A tyrosine, set beside a proline in a loop, is the landmark of the site we will look at today. It belongs to a cupin type-2 domain-containing protein from Bacilli, and our target may be one domain of that protein.

Here is the target: MKQPAKITIKTFIFQDNGSIPNHPTYPLLLYKNVITSADNPKAVLAENNWLGQWRGGIAPYHHYHSNSHEVLIVVNGAAQVQLGGEQGERVQIEQGDTIILPAGFGHKLIESSTDFSVIGAYPNGQSYDFYYGKKNERPENLENIKKVPLPDNDPLFGRTGPLFTYWADEK

And here is the 63-residue minibinder we started from: MKKKYKTAIMPLPDDPELREAAYAQLGKLFGEPVNEEKLSHLLDGRAKLLREVSEEDEEYRFG

Structure prediction before any mutation:
Amino acid sequence: MKQPAKITIKTFIFQDNGSIPNHPTYPLLLYKNVITSADNPKAVLAENNWLGQWRGGIAPYHHYHSNSHEVLIVVNGAAQVQLGGEQGERVQIEQGDTIILPAGFGHKLIESSTDFSVIGAYPNGQSYDFYYGKKNERPENLENIKKVPLPDNDPLFGRTGPLFTYWADEK
Amino acid sequence: MKKKYKTAIMPLPDDPELREAAYAQLGKLFGEPVNEEKLSHLLDGRAKLLREVSEEDEEYRFG
């Protein structure tokens, strides 16, 4: 992996839009081109206790997970994704990028290369839920998001990784 | 010896309007119209393609 001081980190913050909640305090983190061909992404994630790993894609409709944070490592191809709800921001992601989504953060695949794939994982291997921003998901899912703890480790860099610069609990 | 592939998992919205919008986006992704009967077949085809380029027998999911 590239050293934290040498990677470009993009952050995204969106307010609760009445449908997609997003996260009240944690930004989404995008580590640009952080994974190199010498890395084993699954081994790095497992070492940092980001487990429940799978390979696949991003669903092409807006959704969020209320009960866990998520990491997605782009291992093939490229995609355009919509972040933070339908009025959020479209971003390009490509092989080598890592996306760290706090619980509640909306995401949707807009388009991708045919070979696009990611590895997904969750702190402690939490079994993730799947929600779409319907009114009847509230207030329960808002309470779930607040209860998801800060992870023990940055998914790539461990206990002192860049995640903890951006994700801080209030006192 | 043939490996078994898990069926790909894509949770769809229950709301009819959101579900139809999801099928429209899936149609763009796959380059053909998508409905409930076709979706399982299309997802399995994509999962099989990705497994053919992978060394591991992995569950294909969406997150």
């Amino acid at each position: 992996m590239k050293q934290p001081a040498k990677i470009t980190i993009k952050t995204f913050i969106f307010q609760d839009n009445g449908s997609i909640p997003n996260h009240p305090t944690y930004p989404l983190l995008l580590y640009k081109n952080v994974i190199t061909s010498a890395d084993n992404p699954k081994a790095v994630l497992a070492e940092n206790n980001w487990l429940g790993q799978w390979r696949g894609g991003i669903a092409p409709y807006h959704h969020y997970h209320s009960n866990s944070h998520e990491v997605l490592i782009v291992v093939n191809g490229a995609a355009q994704v919509q972040l933070g709800g339908e009025q959020g921001e479209r971003v390009q992601i490509e092989q080598g990028d890592t996306i760290i989504l706090p619980a509640g953060f909306g995401h949707k695949l807009i388009e991708s290369s045919t070979d696009f794939s990611v590895i997904g994982a969750y702190p402690n291997g939490q079994s993730y839920d799947f929600y779409y921003g319907k009114k009847n998901e509230r207030p329960e899912n808002l309470e779930n998001i607040k209860k998801v703890p800060l992870p023990d480790n940055d998914p790539l860099f461990g206990r002192t990784g860049p995640l903890f610069t951006y994700w801080a609990d209030e006192k | 010896m043939k490996k078994k592939y898990k069926t790909a998992i894509m949770p769809l919205p229950d709301d009819p309007e959101l579900r139809e919008a999801a099928y429209a986006q899936l149609g763009k992704l796959f380059g053909e119209p998508v409905n409930e009967e076709k979706l399982s077949h299309l997802l399995d085809g994509r999962a099989k393609l990705l497994r053919e380029v992978s060394e591991e027998d992995e569950e294909y999911r969406f997150g």

Every structure and outcome was computed rather than measured, with each change judged by how its modelled interface fared. Each mutant was built on, and compared with, the best design so far, which I'll call the reference.

## Mutant 1

We began with P13->M + G63->H, both in loops of a binder that had no reliable placement on the target. The mutant underperformed in silico. It could not be placed either, so no contacts explained the result.

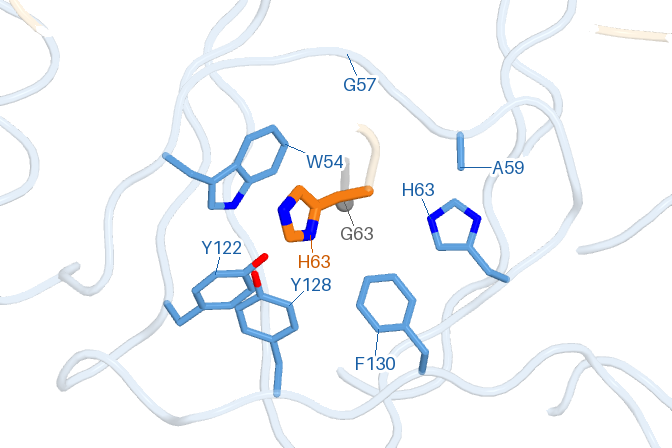
Binder G63->H near target W54, G57 and Y128, with the old side chain gray, the new one orange and target residues blue. Here and below, any dashes link polar atoms that lie close in one sampled model; some don't hold up in repeat predictions, and the text doesn't count them.

## Mutant 2

Next came M10->I + L18->S + E59->I, in the unplaced binder's first strand, first helix and fourth strand. This was a far better predicted binder and became the reference. I10 lay against target A59 and Y61, S18 hydrogen-bonded to target K134, and I59 grazed target R55. Isoleucine suits strands and may have steadied these two, though no change was tested alone.

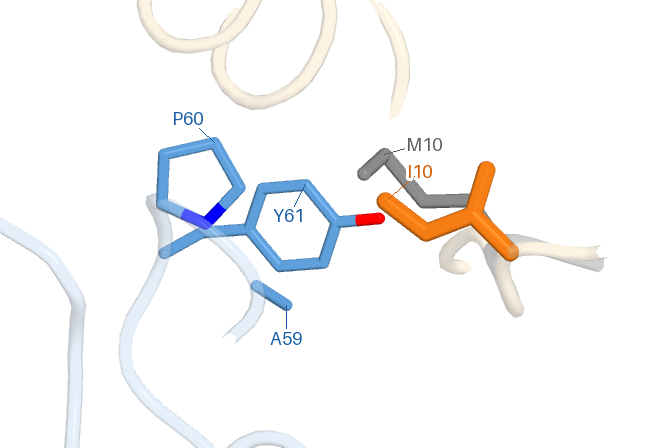
Binder M10->I beside target A59, P60 and Y61.

## Mutant 3

P11->M + D15->R replaced a proline that touched target F130 and made a backbone hydrogen bond to target Y61, and an aspartate salt-bridged to target K134. The pair was predicted to impair binding severely, and no dependable pose remained. Arginine facing lysine plausibly turned attraction into repulsion, and proline's rigidity may also have been missed.

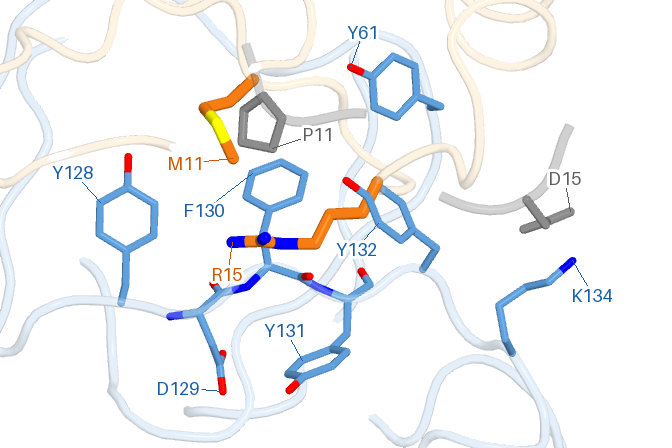
Binder P11->M + D15->R, laid onto the earlier pose, near target Y61, F130 and K134.

## Mutant 4

With Q25->F + R61->T, we altered a helix residue touching target P60 and a strand residue that leaned on target W54 and paired with the backbone of target R55 and G57. Predicted binding was about the same, and the reference stayed. The pose shifted and F25 reached target L109. T61 kept the arginine's contacts, probably because backbone pairing demands no particular side chain.

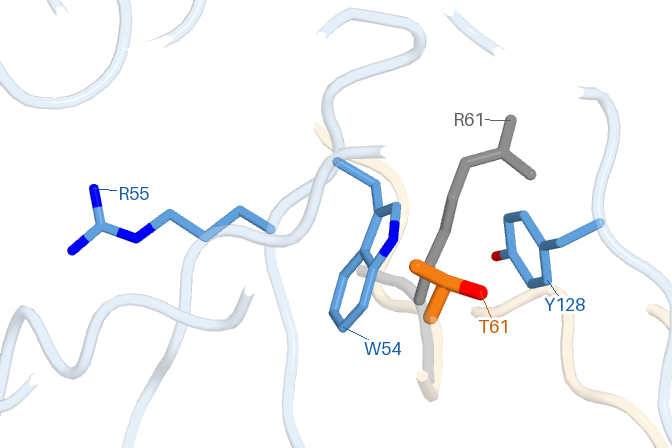
Binder R61->T beside target W54, R55 and Y128.

## Mutant 5

P13->M + S18->E + F62->K changed residues that met target Y132, K134 and the G57 to A59 stretch, respectively. The mutant was predicted to bind far more weakly and had no credible pose. One likely cost was putting charged lysine where a hydrophobic ring had nestled.

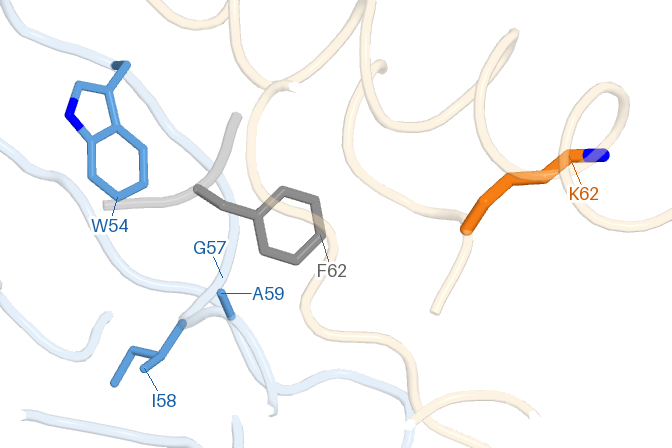
Binder F62->K, laid onto the earlier pose, near target G57, I58 and A59.

## Mutant 6

Then we had S18->L + I59->T + G63->H. S18 had bonded to target K134, I59 had skimmed target R55, and the terminal glycine's backbone had bonded to target G57, H63 and H107. These changes were expected to reduce affinity sharply. The binder lost its clear placement, perhaps because histidine crowded the glycine's niche.

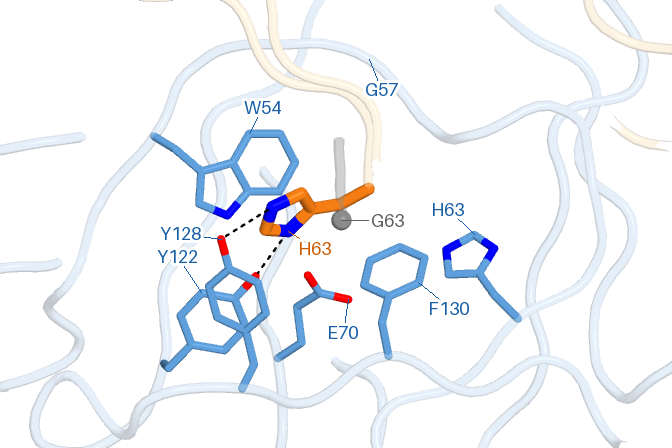
Binder G63->H among target W54, G57, H63 and Y128.

## Mutant 7

S18->L + Q25->A + V53->T replaced the serine bonded to target K134, the glutamine on target P60 and a loop valine just reaching target N76. It outperformed the reference in silico, and all three changes were carried forward. L18 now rested on target Y61, A25 stayed on P60, and T53 had no lasting partner. Target Y61 also gained binder P13 while losing I10 and L12, and binder Y60 bonded to the backbone of target G57. Hydrophobic cover for the target's tyrosine may have outweighed the serine's lost bond.

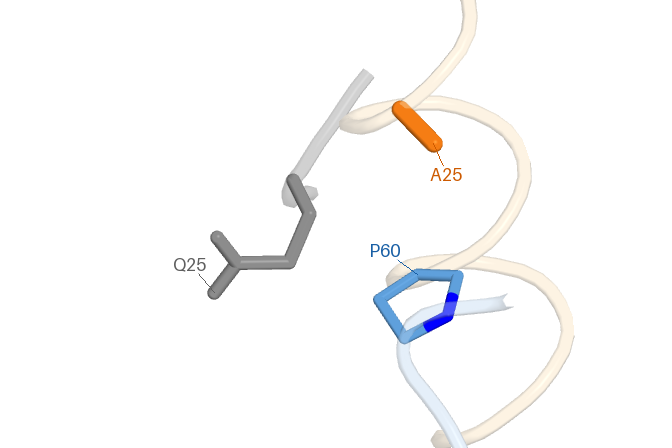
Binder Q25->A beside target P60, with the old binder laid onto the new pose.

## Mutant 8

Y60->F + R61->T + G63->I took us to the binder's tail. Y60 had hydrogen-bonded to the backbone of target G57 and F116, while R61 and G63 paired with the target's backbone around G57. The result was a far poorer predicted binder. T61 held its contacts and I63 pressed against target W54, Y128 and F130, but F60, lacking a hydroxyl, lost both bonds. That loss or the terminal bulk could have been responsible.

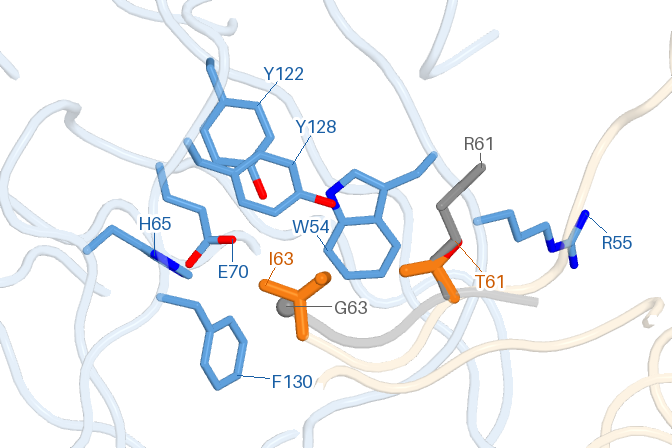
Binder G63->I + R61->T near target W54, R55, Y128 and F130.

## Mutant 9

I10->M + T53->V + I59->E restored three starting residues. I10 had brushed target P60 and Y61, I59 had brushed target R55, and T53 had no regular contact. The mutant underperformed heavily in silico. M10 settled against target Y61 and little else moved, so contacts did not explain it. The isoleucines may have mattered through the binder's own fold.

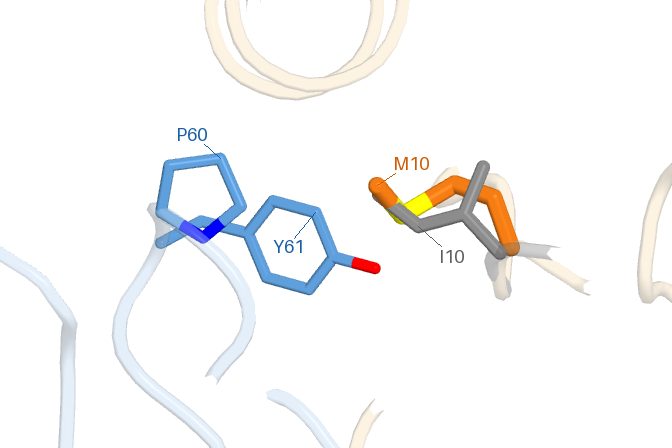
Binder I10->M beside target P60 and Y61.

## Mutant 10

L50->Q + R61->I changed a third-strand leucine with no stable target contact and the arginine lying on target W54. Together they were predicted to improve binding, giving us a new reference. Q50 stayed off the interface, I61 kept the arginine's contacts, and binder A21 gained target Y61. A strand-favoring hydrophobic residue may have suited the tryptophan, though Q50 could have contributed.

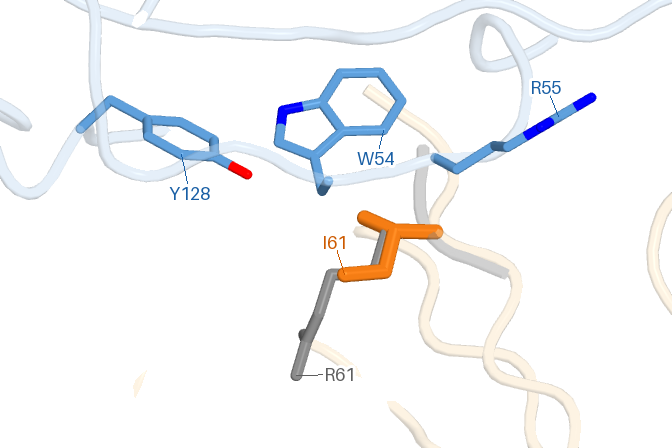
Binder R61->I beside target W54, R55 and Y128.

## Mutant 11

L12->Q + L18->F + A21->M involved three neighbors of target Y61, with L12 only marginally in contact. Binding was predicted to be much weaker. Q12 lost that contact, yet F18 and M21 kept it and added target Y132 and P60, respectively. More contact evidently did not mean a better fit, and the larger side chains may have strained the helix's seating.

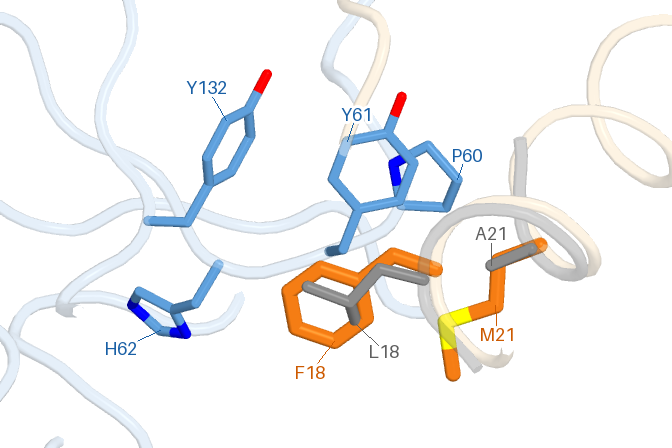
Binder L18->F + A21->M around target P60, Y61 and Y132.

## Mutant 12

In P13->G + R46->P + Y60->I, the proline had touched target Y61 and Y132, the arginine target F130, and the tyrosine target G56 and G57. The set was expected to reduce affinity greatly. G13 and I60 made only glancing contacts, and P46 let go of the target. Any of those losses could have mattered, and proline may also have disrupted the third strand.

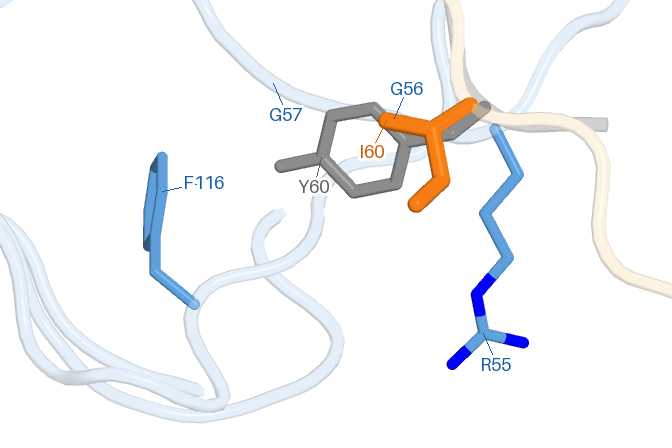
Binder Y60->I near target R55, G56, G57 and F116.

## Mutant 13

E20->Q + A25->F + I61->R changed a helix residue off the interface, the alanine on target P60 and the isoleucine on target W54. It performed about level in silico, so the reference stood. F25 added target L109, R61 kept the strand pairing, and binder G63 lost its bond to target A59. Gains and losses may have cancelled.

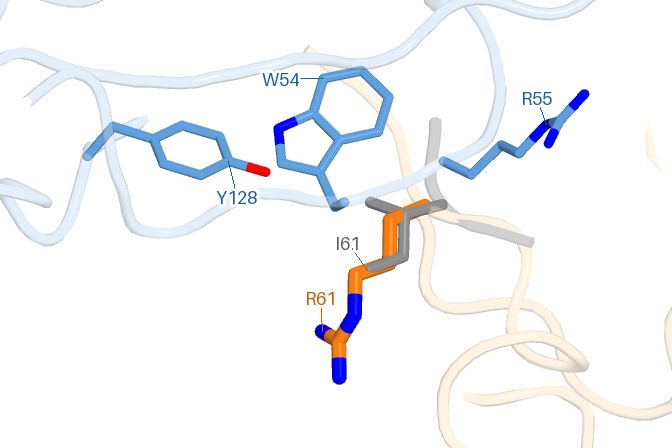
Binder I61->R beside target W54, R55 and Y128.

## Mutant 14

A25->T + R46->L replaced the partners of target P60 and F130. This mutant was predicted to bind much more weakly. T25 still met P60, but L46 lost F130, and binder A21 and A22 came away from target Y61. Arginine's long, cationic side chain may have suited the F130 ring, though threonine, a poor helix former, could share the blame.

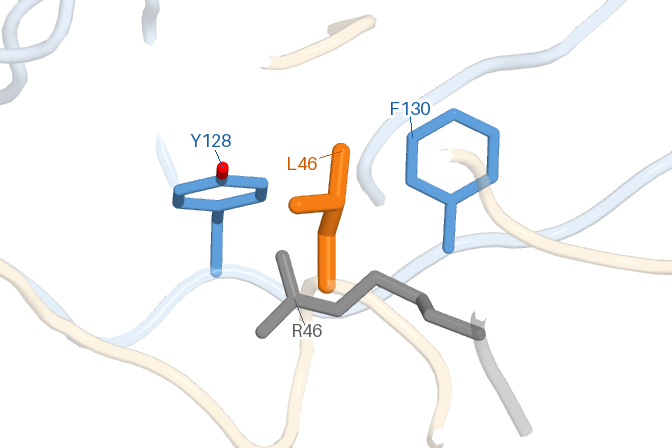
Binder R46->L near target Y128 and F130, with the old binder laid onto the new pose.

## Mutant 15

A22->M + I61->V + G63->Q altered residues resting on target Y61 and W54, plus the glycine bonded to target G57, A59 and H63. It underperformed by a wide margin in silico. V61 kept its contacts, M22 spread over target A59 to Y61, and Q63 met target W54, Y128 and F130. Binder A21 and F62 lost contacts, suggesting that the added bulk displaced them.

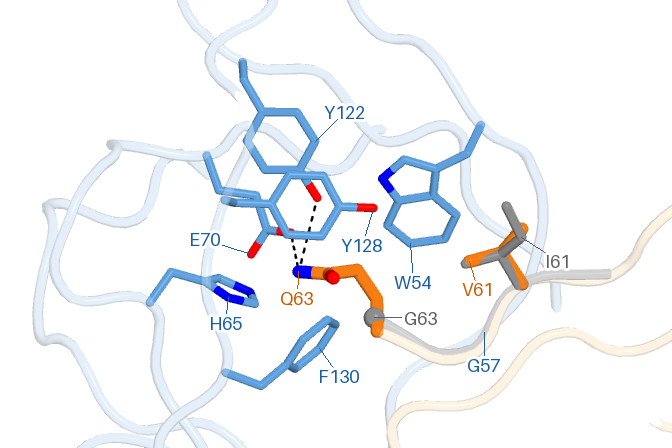
Binder G63->Q + I61->V among target W54, G57, Y128 and F130.

## Mutant 16

A25->L + G63->I enlarged the alanine on target P60 and that same backbone-bonded glycine. The changes were predicted to impair binding greatly. L25 reached target L109, while I63 met target W54, Y128 and F130 and lost the bond to target H63. Since mutants with phenylalanine at binder position 25 had held level, the glycine's replacement seemed the likelier cause.

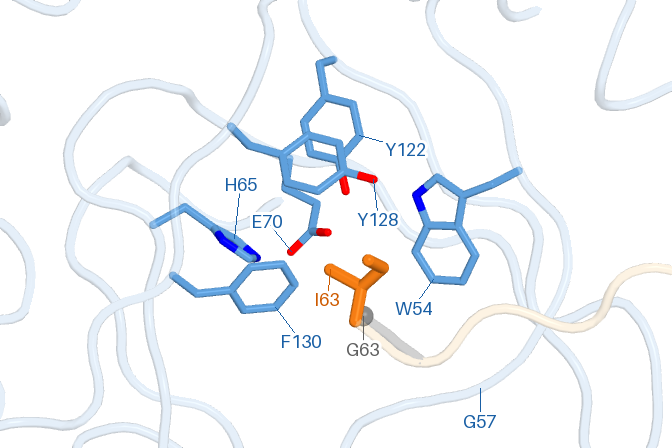
Binder G63->I among target W54, G57, Y128 and F130.

## What this target wants

The best design overall was mutant 10, a far better predicted binder than the start, with a confidently modelled interface. It carried M10->I + Q25->A + L50->Q + V53->T + E59->I + R61->I.

Here is its sequence: MKKKYKTAIIPLPDDPELREAAYAALGKLFGEPVNEEKLSHLLDGRAKLQRETSEEDEIYIFG

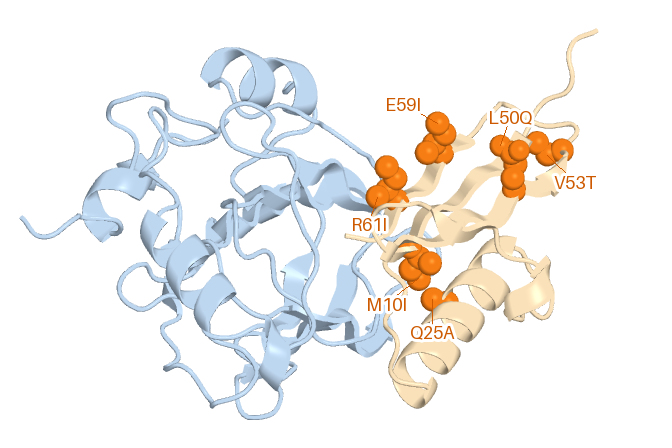
The whole final complex, with the target pale blue, the binder pale orange and side chains that differ from the start as orange spheres.

So what should you take home? Changes always came in groups, so lessons about single positions are inferences. The predictions favored a binder strand paired with the backbone of target R55, G57 and A59. Along that end of the binder, they favored tyrosine at 60 for its ring and hydroxyl, phenylalanine at 62 and glycine at 63. Position 61, against target W54, was more tolerant, with isoleucine in the best design.

They also favored surrounding target Y61 with modest hydrophobic side chains: binder I10, P13, L18, A21 and A22. Binder P11 and R46 covered target F130, and acidic D15 paired with target K134.

What they argued against was extra bulk around that tyrosine, any of the side chains tried at binder position 63, a positive charge at 15 or 62, and giving up the binder's interface prolines, R46 or Y60.